# Mutating a minibinder against a Microcystis DUF3368 protein

The target is a DUF3368 domain-containing protein from Microcystis.

Target sequence: MIVVSDTSPINYLLLINQIDLLPRLFQQIIVPDVVRDEMVDPSAPLVLQQWIANPPPWFTVQTVSVVDETLDALDPGEQAAISLAQTLPADLLIIDERLGHHDSPSSDAHFWHPGFHGVA

Starting minibinder sequence: MEEKIKQIEALLNKLENSSSKEARETARETREIFPEVMPAFKEHPDLSEHQKDTILGTILARLRYIEKQIN

In silico complex, binder last:
Amino acid sequence: MIVVSDTSPINYLLLINQIDLLPRLFQQIIVPDVVRDEMVDPSAPLVLQQWIANPPPWFTVQTVSVVDETLDALDPGEQAAISLAQTLPADLLIIDERLGHHDSPSSDAHFWHPGFHGVA
Amino acid sequence: MEEKIKQIEALLNKLENSSSKEARETARETREIFPEVMPAFKEHPDLSEHQKDTILGTILARLRYIEKQIN
């Protein structure tokens, strides 16, 4: 099972000290390089910066070589995560609704199937 | 908030009664995880309802994935 995540679900799980939920549910998590860069940024929450400094073996970073330009309105992290999920393809995409409003279709943790494109 | 909890509980009941071994194992693992999450929410009153919903949605996404596989 191939699962892609953006920054926010990881951040929230770290805040409640429940990050081990991810390997227990999904076995491994992949994030794009853009998302990793958000985690190492000095403005990121300290718990996130400290965690990414020694990533667990179930956490993988991959470079996004093809970015879906139709997603230009999304946060760079979400754009990269969706593009990576399309490229692999991923079985699931876990993203945060904070960036698109509370009721945005891209705002819930979603399952992702090949060919799904969350434009609306 | 309470709707995702209800959906998780309903899916757990469905999956643990499935003829699929993978579905039953997934439900078993999730039943060990889920009771850890709710107390963690109470210990962190600074979490928004949105953040809680995203965490619950993460659990729900796993359960919906296996439900689709067993159809």
């Amino acid at each position: 099972m191939i699962v892609v995540s953006d920054t926010s679900p990881i951040n929230y799980l770290l805040l409640i000290n429940q990050i081990d939920l991810l390997p227990r549910l999904f076995q491994q998590i992949i994030v794009p390089d853009v998302v990793r860069d958000e985690m190492v940024d000095p403005s990121a929450p300290l718990v996130l910066q400290q965690w990414i400094a020694n990533p667990p073996p179930w956490f993988t970073v991959q470079t996004v070589s093809v970015v879906d330009e139709t997603l230009d309105a999304l946060d760079p992290g979400e754009q990269a995560a969706i593009s990576l999920a399309q490229t692999l393809p991923a079985d699931l995409l876990i993203i945060d609704e904070r960036l698109g409003h509370h009721d945005s279709p891209s705002s819930d943790a979603h399952f992702w199937h090949p060919g799904f494109h969350g434009v609306a | 908030m309470e709707e995702k909890i209800k959906q998780i509980e309903a899916l757990l009941n469905k999956l643990e009664n499935s003829s699929s071994k993978e579905a039953r194992e997934t439900a078993r693992e999730t039943r060990e995880i889920f009771p850890e999450v709710m107390p963690a929410f109470k210990e962190h009153p600074d979490l928004s309802e949105h953040q809680k919903d995203t965490i619950l949605g993460t659990i729900l996404a796993r359960l919906r994935y296996i439900e689709k596989q067993i159809n």

All structures and binding outcomes described here are computed predictions, not measurements.

## Candidate 1: H50N

The mutation H50N, in the binder's third helix, is predicted to be neutral against the reference, meaning the best design so far, here the starting sequence. Binder His50 rests against target Asp96 and hydrogen-bonds to it. Asparagine gives up the packing but keeps the bond, which may be the part that matters. Elsewhere, binder Glu29 loses its contact and salt bridge with target Arg24. The reference is unchanged.

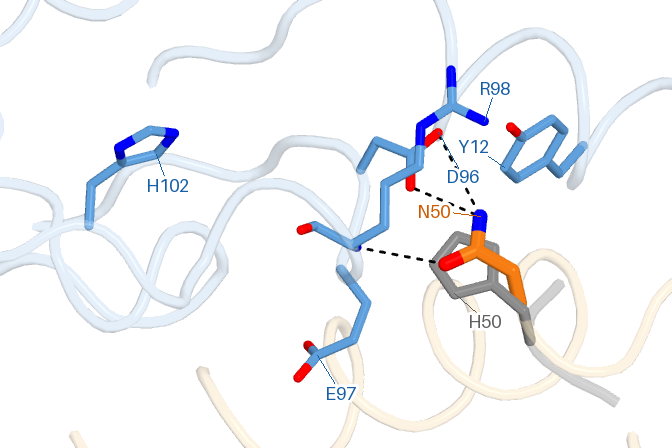
H50N, with the old side chain in gray, the new one in orange and target residues, including Asp96, Glu97 and Arg98, in blue. Throughout, dashed lines are the polar contacts of just the one model drawn; the text follows the consensus of the predictions, so the two can differ.

## Candidate 2: I55W

With I55W, also in helix 3, the design comes out far behind in the prediction. Binder Ile55 fits against a hydrophobic patch formed by target Tyr12, Leu13 and Ile16. Tryptophan leaves Ile16 and reaches target Pro9, Leu21, Leu22 and Ile94, but the binder shifts: its Glu29 separates from target Arg24, and its Ile33 from target Leu21. The large ring probably cannot fit without displacing the helices, so touching more residues need not mean a better fit. Ile55 stays.

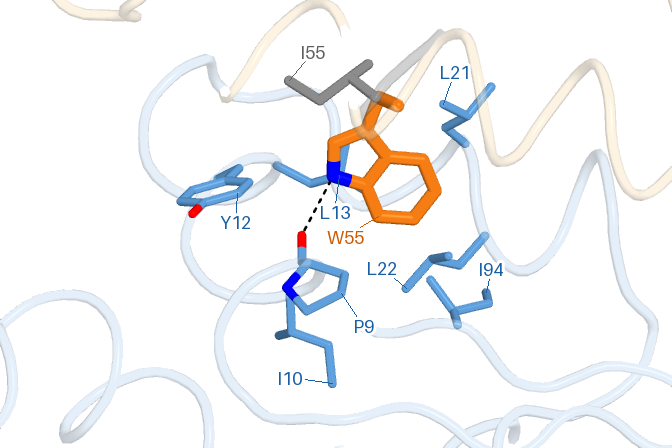
I55W among target Pro9, Tyr12, Leu13, Leu21, Leu22 and Ile94.

## Candidate 3: R62K

Further along helix 3, R62K gives a design predicted to bind better. Arginine and lysine both lie against target Met1, Leu25 and Phe26 and hydrogen-bond to the Leu25 backbone. Each offers a hydrocarbon stem for the nonpolar surface and a donor at its tip. Lysine's smaller tip may fit more easily, but the contacts do not explain the gain, and binder Glu29 even loses its salt bridge to target Arg24. R62K is carried into the reference.

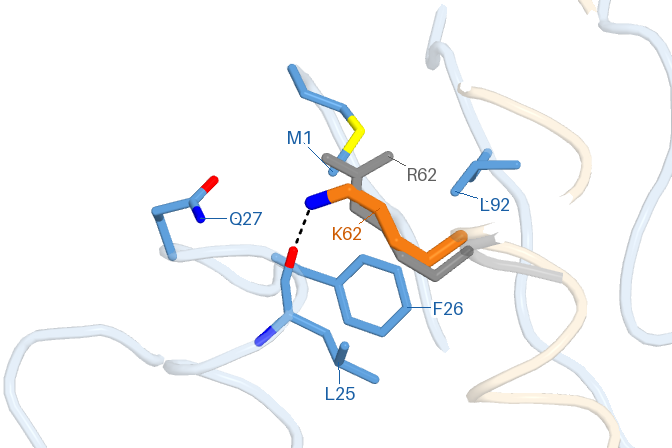
R62K beside target Met1, Leu25 and Phe26.

## Candidate 4: Y65N

Y65N, toward the end of helix 3, is predicted to be deleterious. The ring of binder Tyr65 spans target Met1, Asp91 and Leu92, whereas asparagine reaches only Leu92. A short, polar side chain seems a poor substitute for a broad ring over this partly nonpolar surface. The reference keeps tyrosine.

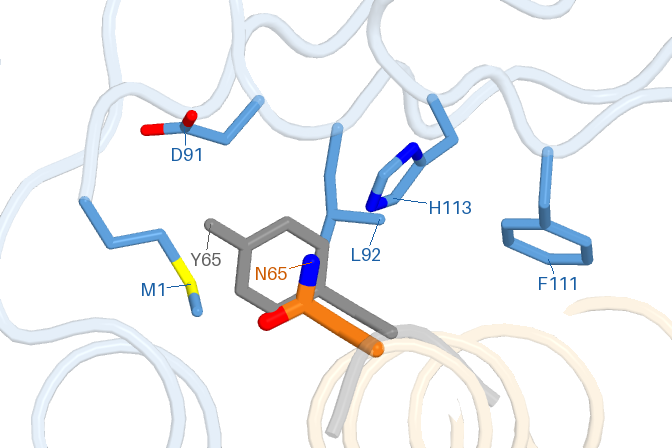
Y65N with target Met1, Asp91 and Leu92.

## Candidate 5: T54M

The candidate carrying T54M in helix 3 is predicted to bind worse. Binder Thr54 touches target Pro9, Tyr12 and Asp96 and hydrogen-bonds to Asp96, a mixed setting that suits a residue with both a methyl and a hydroxyl. Methionine keeps Pro9 and Tyr12 but loses Asp96 entirely. That loss is a plausible cause, and a new contact between binder Ala40 and target Gln18 apparently does not offset it. The mutation is dropped.

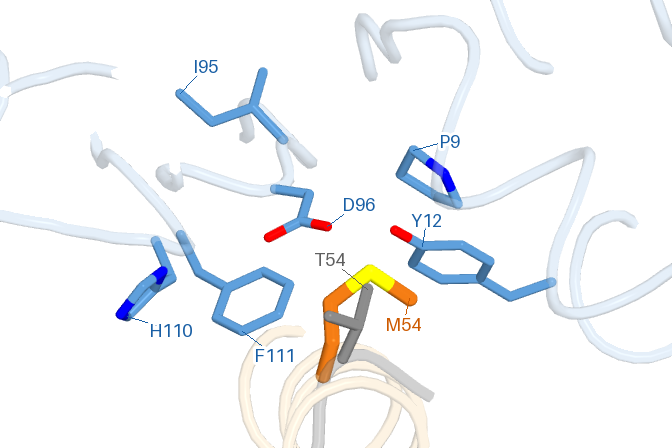
T54M near target Pro9, Tyr12 and Asp96.

## Candidate 6: K62H

K62H comes out behind the lysine-bearing reference in the prediction. Histidine still meets target Met1, Leu25 and Phe26 and still bonds to the Leu25 backbone, so the contacts leave the result unexplained. Perhaps a short, rigid, mostly uncharged ring reaches those partners with poorer geometry than flexible lysine does. Lys62 remains.

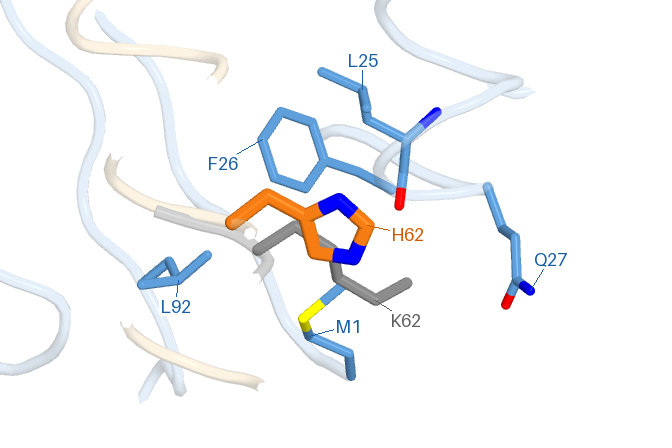
K62H alongside target Met1, Leu25 and Phe26.

## Candidate 7: K42R

In helix 2, K42R leaves the prediction about where it was. Neither side chain makes lasting contact with the target, and both are positive, so the interface probably feels little difference. The mutation is not kept.

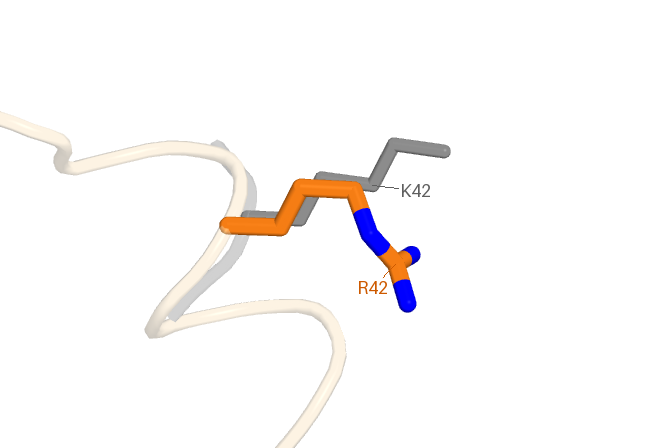
K42R, with no target residue near enough to draw.

## Candidate 8: Q51S

Shortening a helix 3 side chain with Q51S is predicted to be neutral. Serine touches target Tyr12, as glutamine does, which suggests that this contact does not need the long amide side chain. Binder Glu29 regains its salt bridge to target Arg24 without evident benefit. Gln51 stays in the reference.

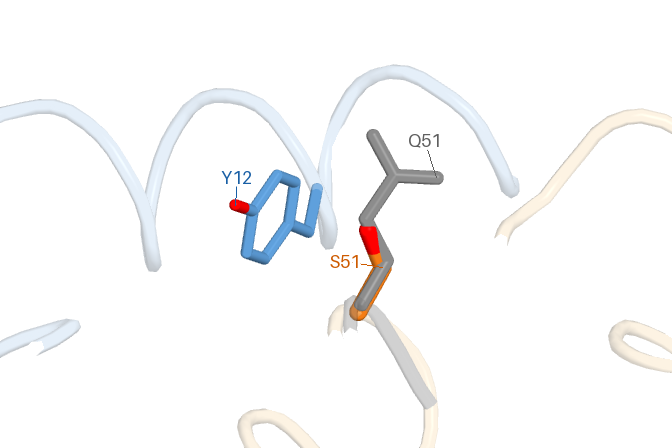
Q51S next to target Tyr12.

## Candidate 9: D53N

D53N, in helix 3, is predicted to be beneficial. Binder Asp53 only grazes target His110, while asparagine settles against target Glu97. That glutamate also gains a salt bridge with binder Lys4, in helix 1, and its backbone gains a hydrogen bond with binder Thr54.

Asparagine has nearly the shape of aspartate without the negative charge. A likely reading is that removing the charge lets the acidic target loop bearing Asp96 and Glu97 sit closer to the binder. The reference now carries R62K and D53N.

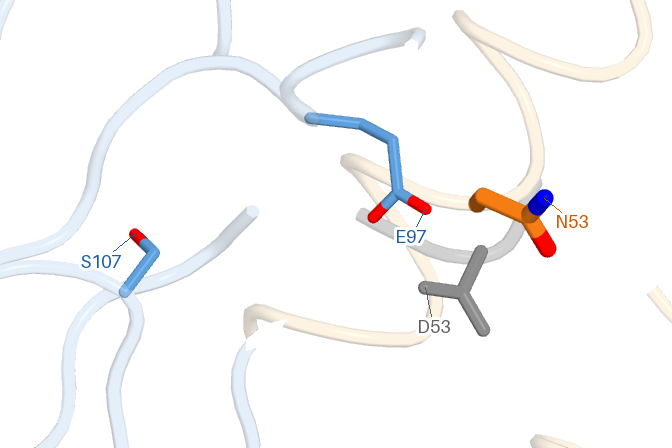
D53N with target Glu97 and Ser107.

## Candidate 10: Q69M

Near the binder's C-terminus, Q69M comes out about level in the prediction. Neither glutamine nor methionine consistently reaches the target, so the added hydrophobic surface presumably has no partner to be buried against. The reference does not change.

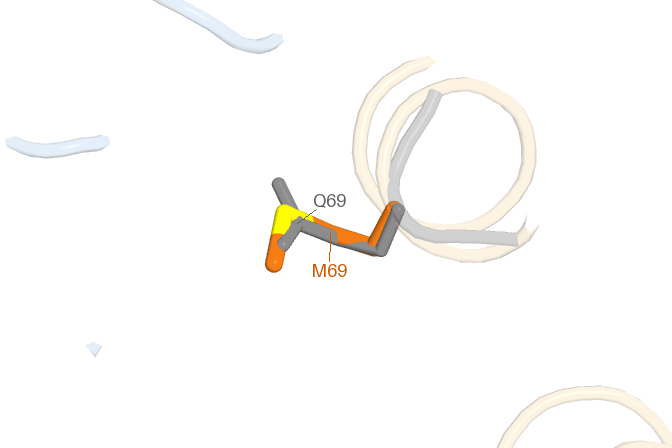
Q69M, with no target residue in drawing range.

## Candidate 11: H50N

Made on a reference that includes Asn53 and Lys62, H50N is again predicted to be neutral. Binder His50 now lies against target Asp96, Glu97 and Leu99, hydrogen-bonding to Asp96 and the Glu97 backbone. Asparagine loses the packing, keeps the Asp96 bond and bonds to the backbone of target Arg98 instead. Binder Thr54 also loses its bond to Asp96. The two ways of holding this loop appear roughly equivalent, and the reference keeps His50.

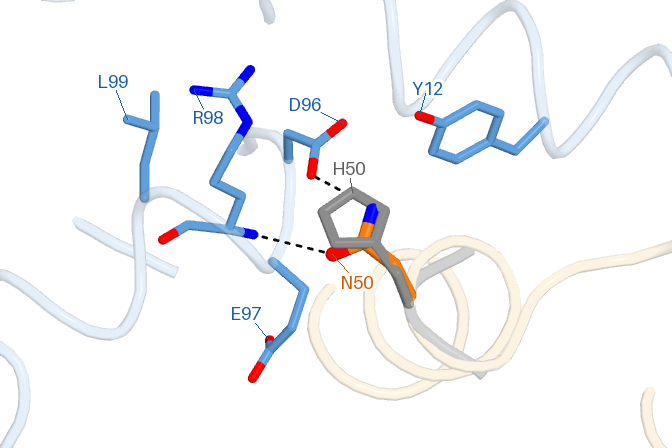
H50N beside target Asp96, Glu97, Arg98 and Leu99.

## Candidate 12: A40Y

Putting A40Y into helix 2 yields a design predicted to bind far worse. Binder Ala40 sits against target Ile16. Tyrosine keeps that contact and adds target Gln18, but neighboring binder Phe41 loses its hold on Ile16. Since binder His44, Leu47 and Ile55 also gather around that isoleucine, the ring may be crowding a cluster that is already well filled. Alanine is retained.

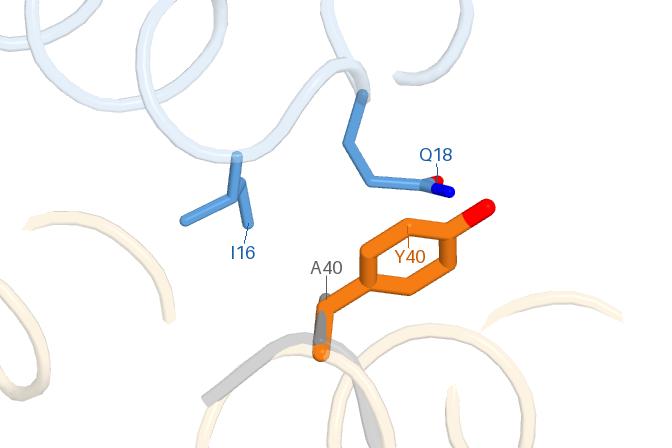
A40Y with target Ile16 and Gln18.

## Candidate 13: E32K and H50N

Together, E32K in helix 2 and H50N in helix 3 come out ahead in the prediction. Binder Asn50 behaves as in candidate 11, bonding to target Asp96 and the Arg98 backbone, while binder Thr54 again loses its Asp96 bond. Binder position 32 only brushes target Arg24, whether it is glutamate or lysine.

Because H50N alone is neutral on this same reference, E32K appears to make the difference, though it may need Asn50 to do so. The contacts do not show why. Reversing a charge could alter longer-range electrostatics or the stability of this glutamate-rich helix. Both mutations enter the reference.

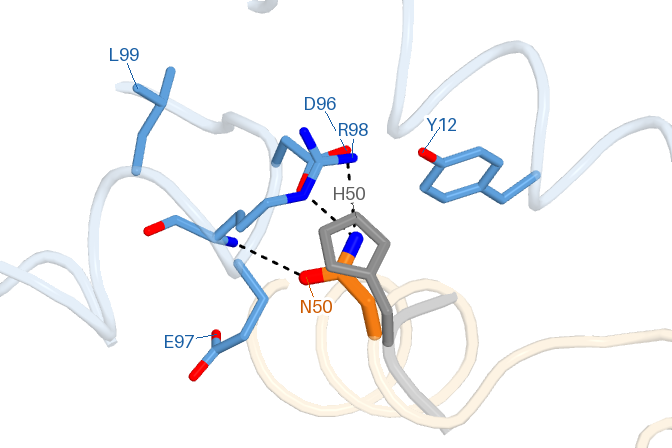
H50N near target Tyr12, Asp96, Glu97, Arg98 and Leu99.

## Candidate 14: E29Y

The helix 2 mutation E29Y is predicted to be deleterious. In this reference, binder Glu29 lies against target Arg24 and forms a salt bridge with it. Tyrosine preserves the contact but cannot pair charges, and a new bridge between binder Arg64 and target Asp108 does not rescue the design. The Glu29 bridge comes and goes in earlier candidates without a consistent effect, so the ring's bulk or the missing negative charge may matter more than that particular bond. Glu29 stays.

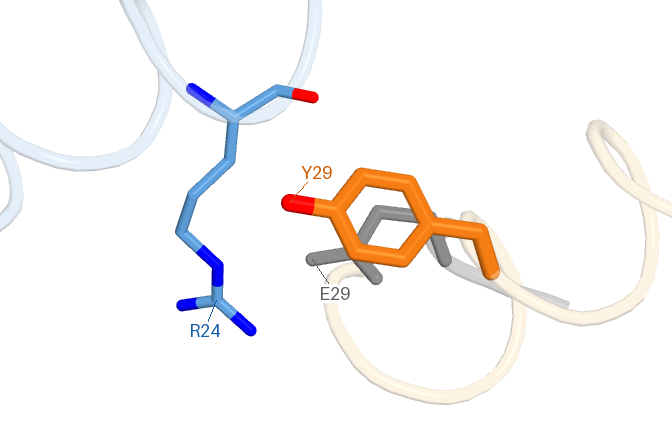
E29Y beside target Arg24.

## Candidate 15: Y65G

With Y65G, the binder is predicted to bind worse. Its Tyr65 here covers target Met1, Asp91, Leu92 and His117. Glycine makes only glancing contact with target Met1, Leu92 and Trp112, and binder Lys62 loses Met1 as well. As with Y65N, the missing ring is the probable cause, and glycine may also loosen the helix. The mutation is discarded.

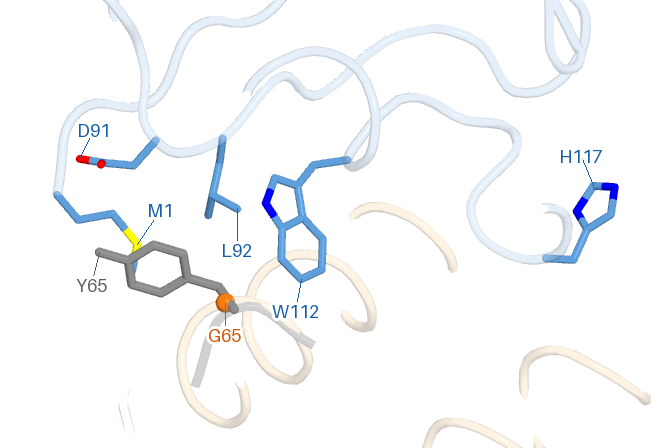
Y65G among target Met1, Asp91, Leu92, Trp112 and His117.

## Candidate 16: I33Q

I33Q, in helix 2, comes out behind in the prediction. Binder Ile33 nestles against target Leu21, Arg24 and Leu25. Glutamine loses Leu25 and hydrogen-bonds to Arg24, while binder Glu29 and Glu36 both lose their salt bridges to that arginine. The new bond seems a poor trade for hydrophobic contact and charge pairing. Ile33 is kept.

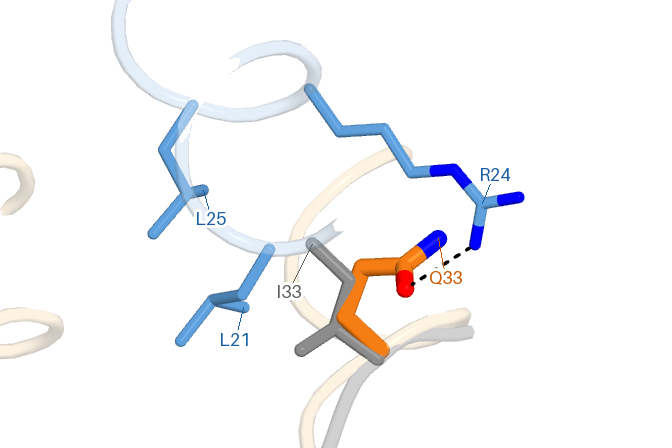
I33Q with target Leu21, Arg24 and Leu25.

## The design with E32K, H50N, D53N and R62K

The best design overall is candidate 13. It is predicted to bind far better than the starting minibinder, and its interface is modelled with confidence.

Final sequence: MEEKIKQIEALLNKLENSSSKEARETARETRKIFPEVMPAFKEHPDLSENQKNTILGTILAKLRYIEKQIN

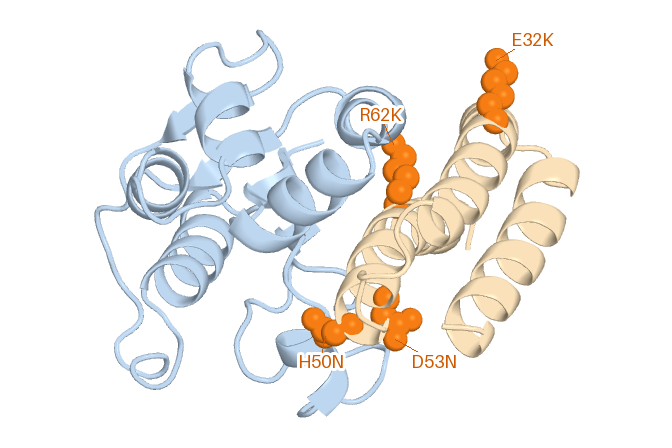
The whole final complex, with the target in pale blue, the binder in pale orange and the side chains changed by E32K, H50N, D53N and R62K as orange spheres.

## What this target wants from a binder

The predictions favor a binder that lays helix 3 along the target's hydrophobic surface with moderately sized side chains. Binder Ile55 meets target Tyr12, Leu13 and Ile16, while binder Thr58 and Ile59, neither varied here, cover target Phe26, Ile94 and Leu21. Near target Met1, lysine is favored over arginine or histidine at binder position 62, and tyrosine's broad ring over asparagine or glycine at 65.

Facing the target's acidic Asp96 and Glu97, the predictions favor uncharged polar residues on the binder: asparagine at 53, threonine at 54, and either histidine or asparagine at 50. Binder Lys4 adds a complementary charge.

On helix 2, they favor a small Ala40 beside Phe41 at target Ile16, and a hydrophobic Ile33 flanked by acidic Glu29 and Glu36 at target Arg24. Binder Lys32 is favored in the company of Asn50, for reasons that remain unclear.

The changes predicted to hurt most are bulky aromatics at binder positions 40 and 55. Also disfavored are aspartate at 53, methionine at 54, glutamine at 33 and tyrosine at 29, whereas the mutations tried at 42, 51 and 69 make little computed difference.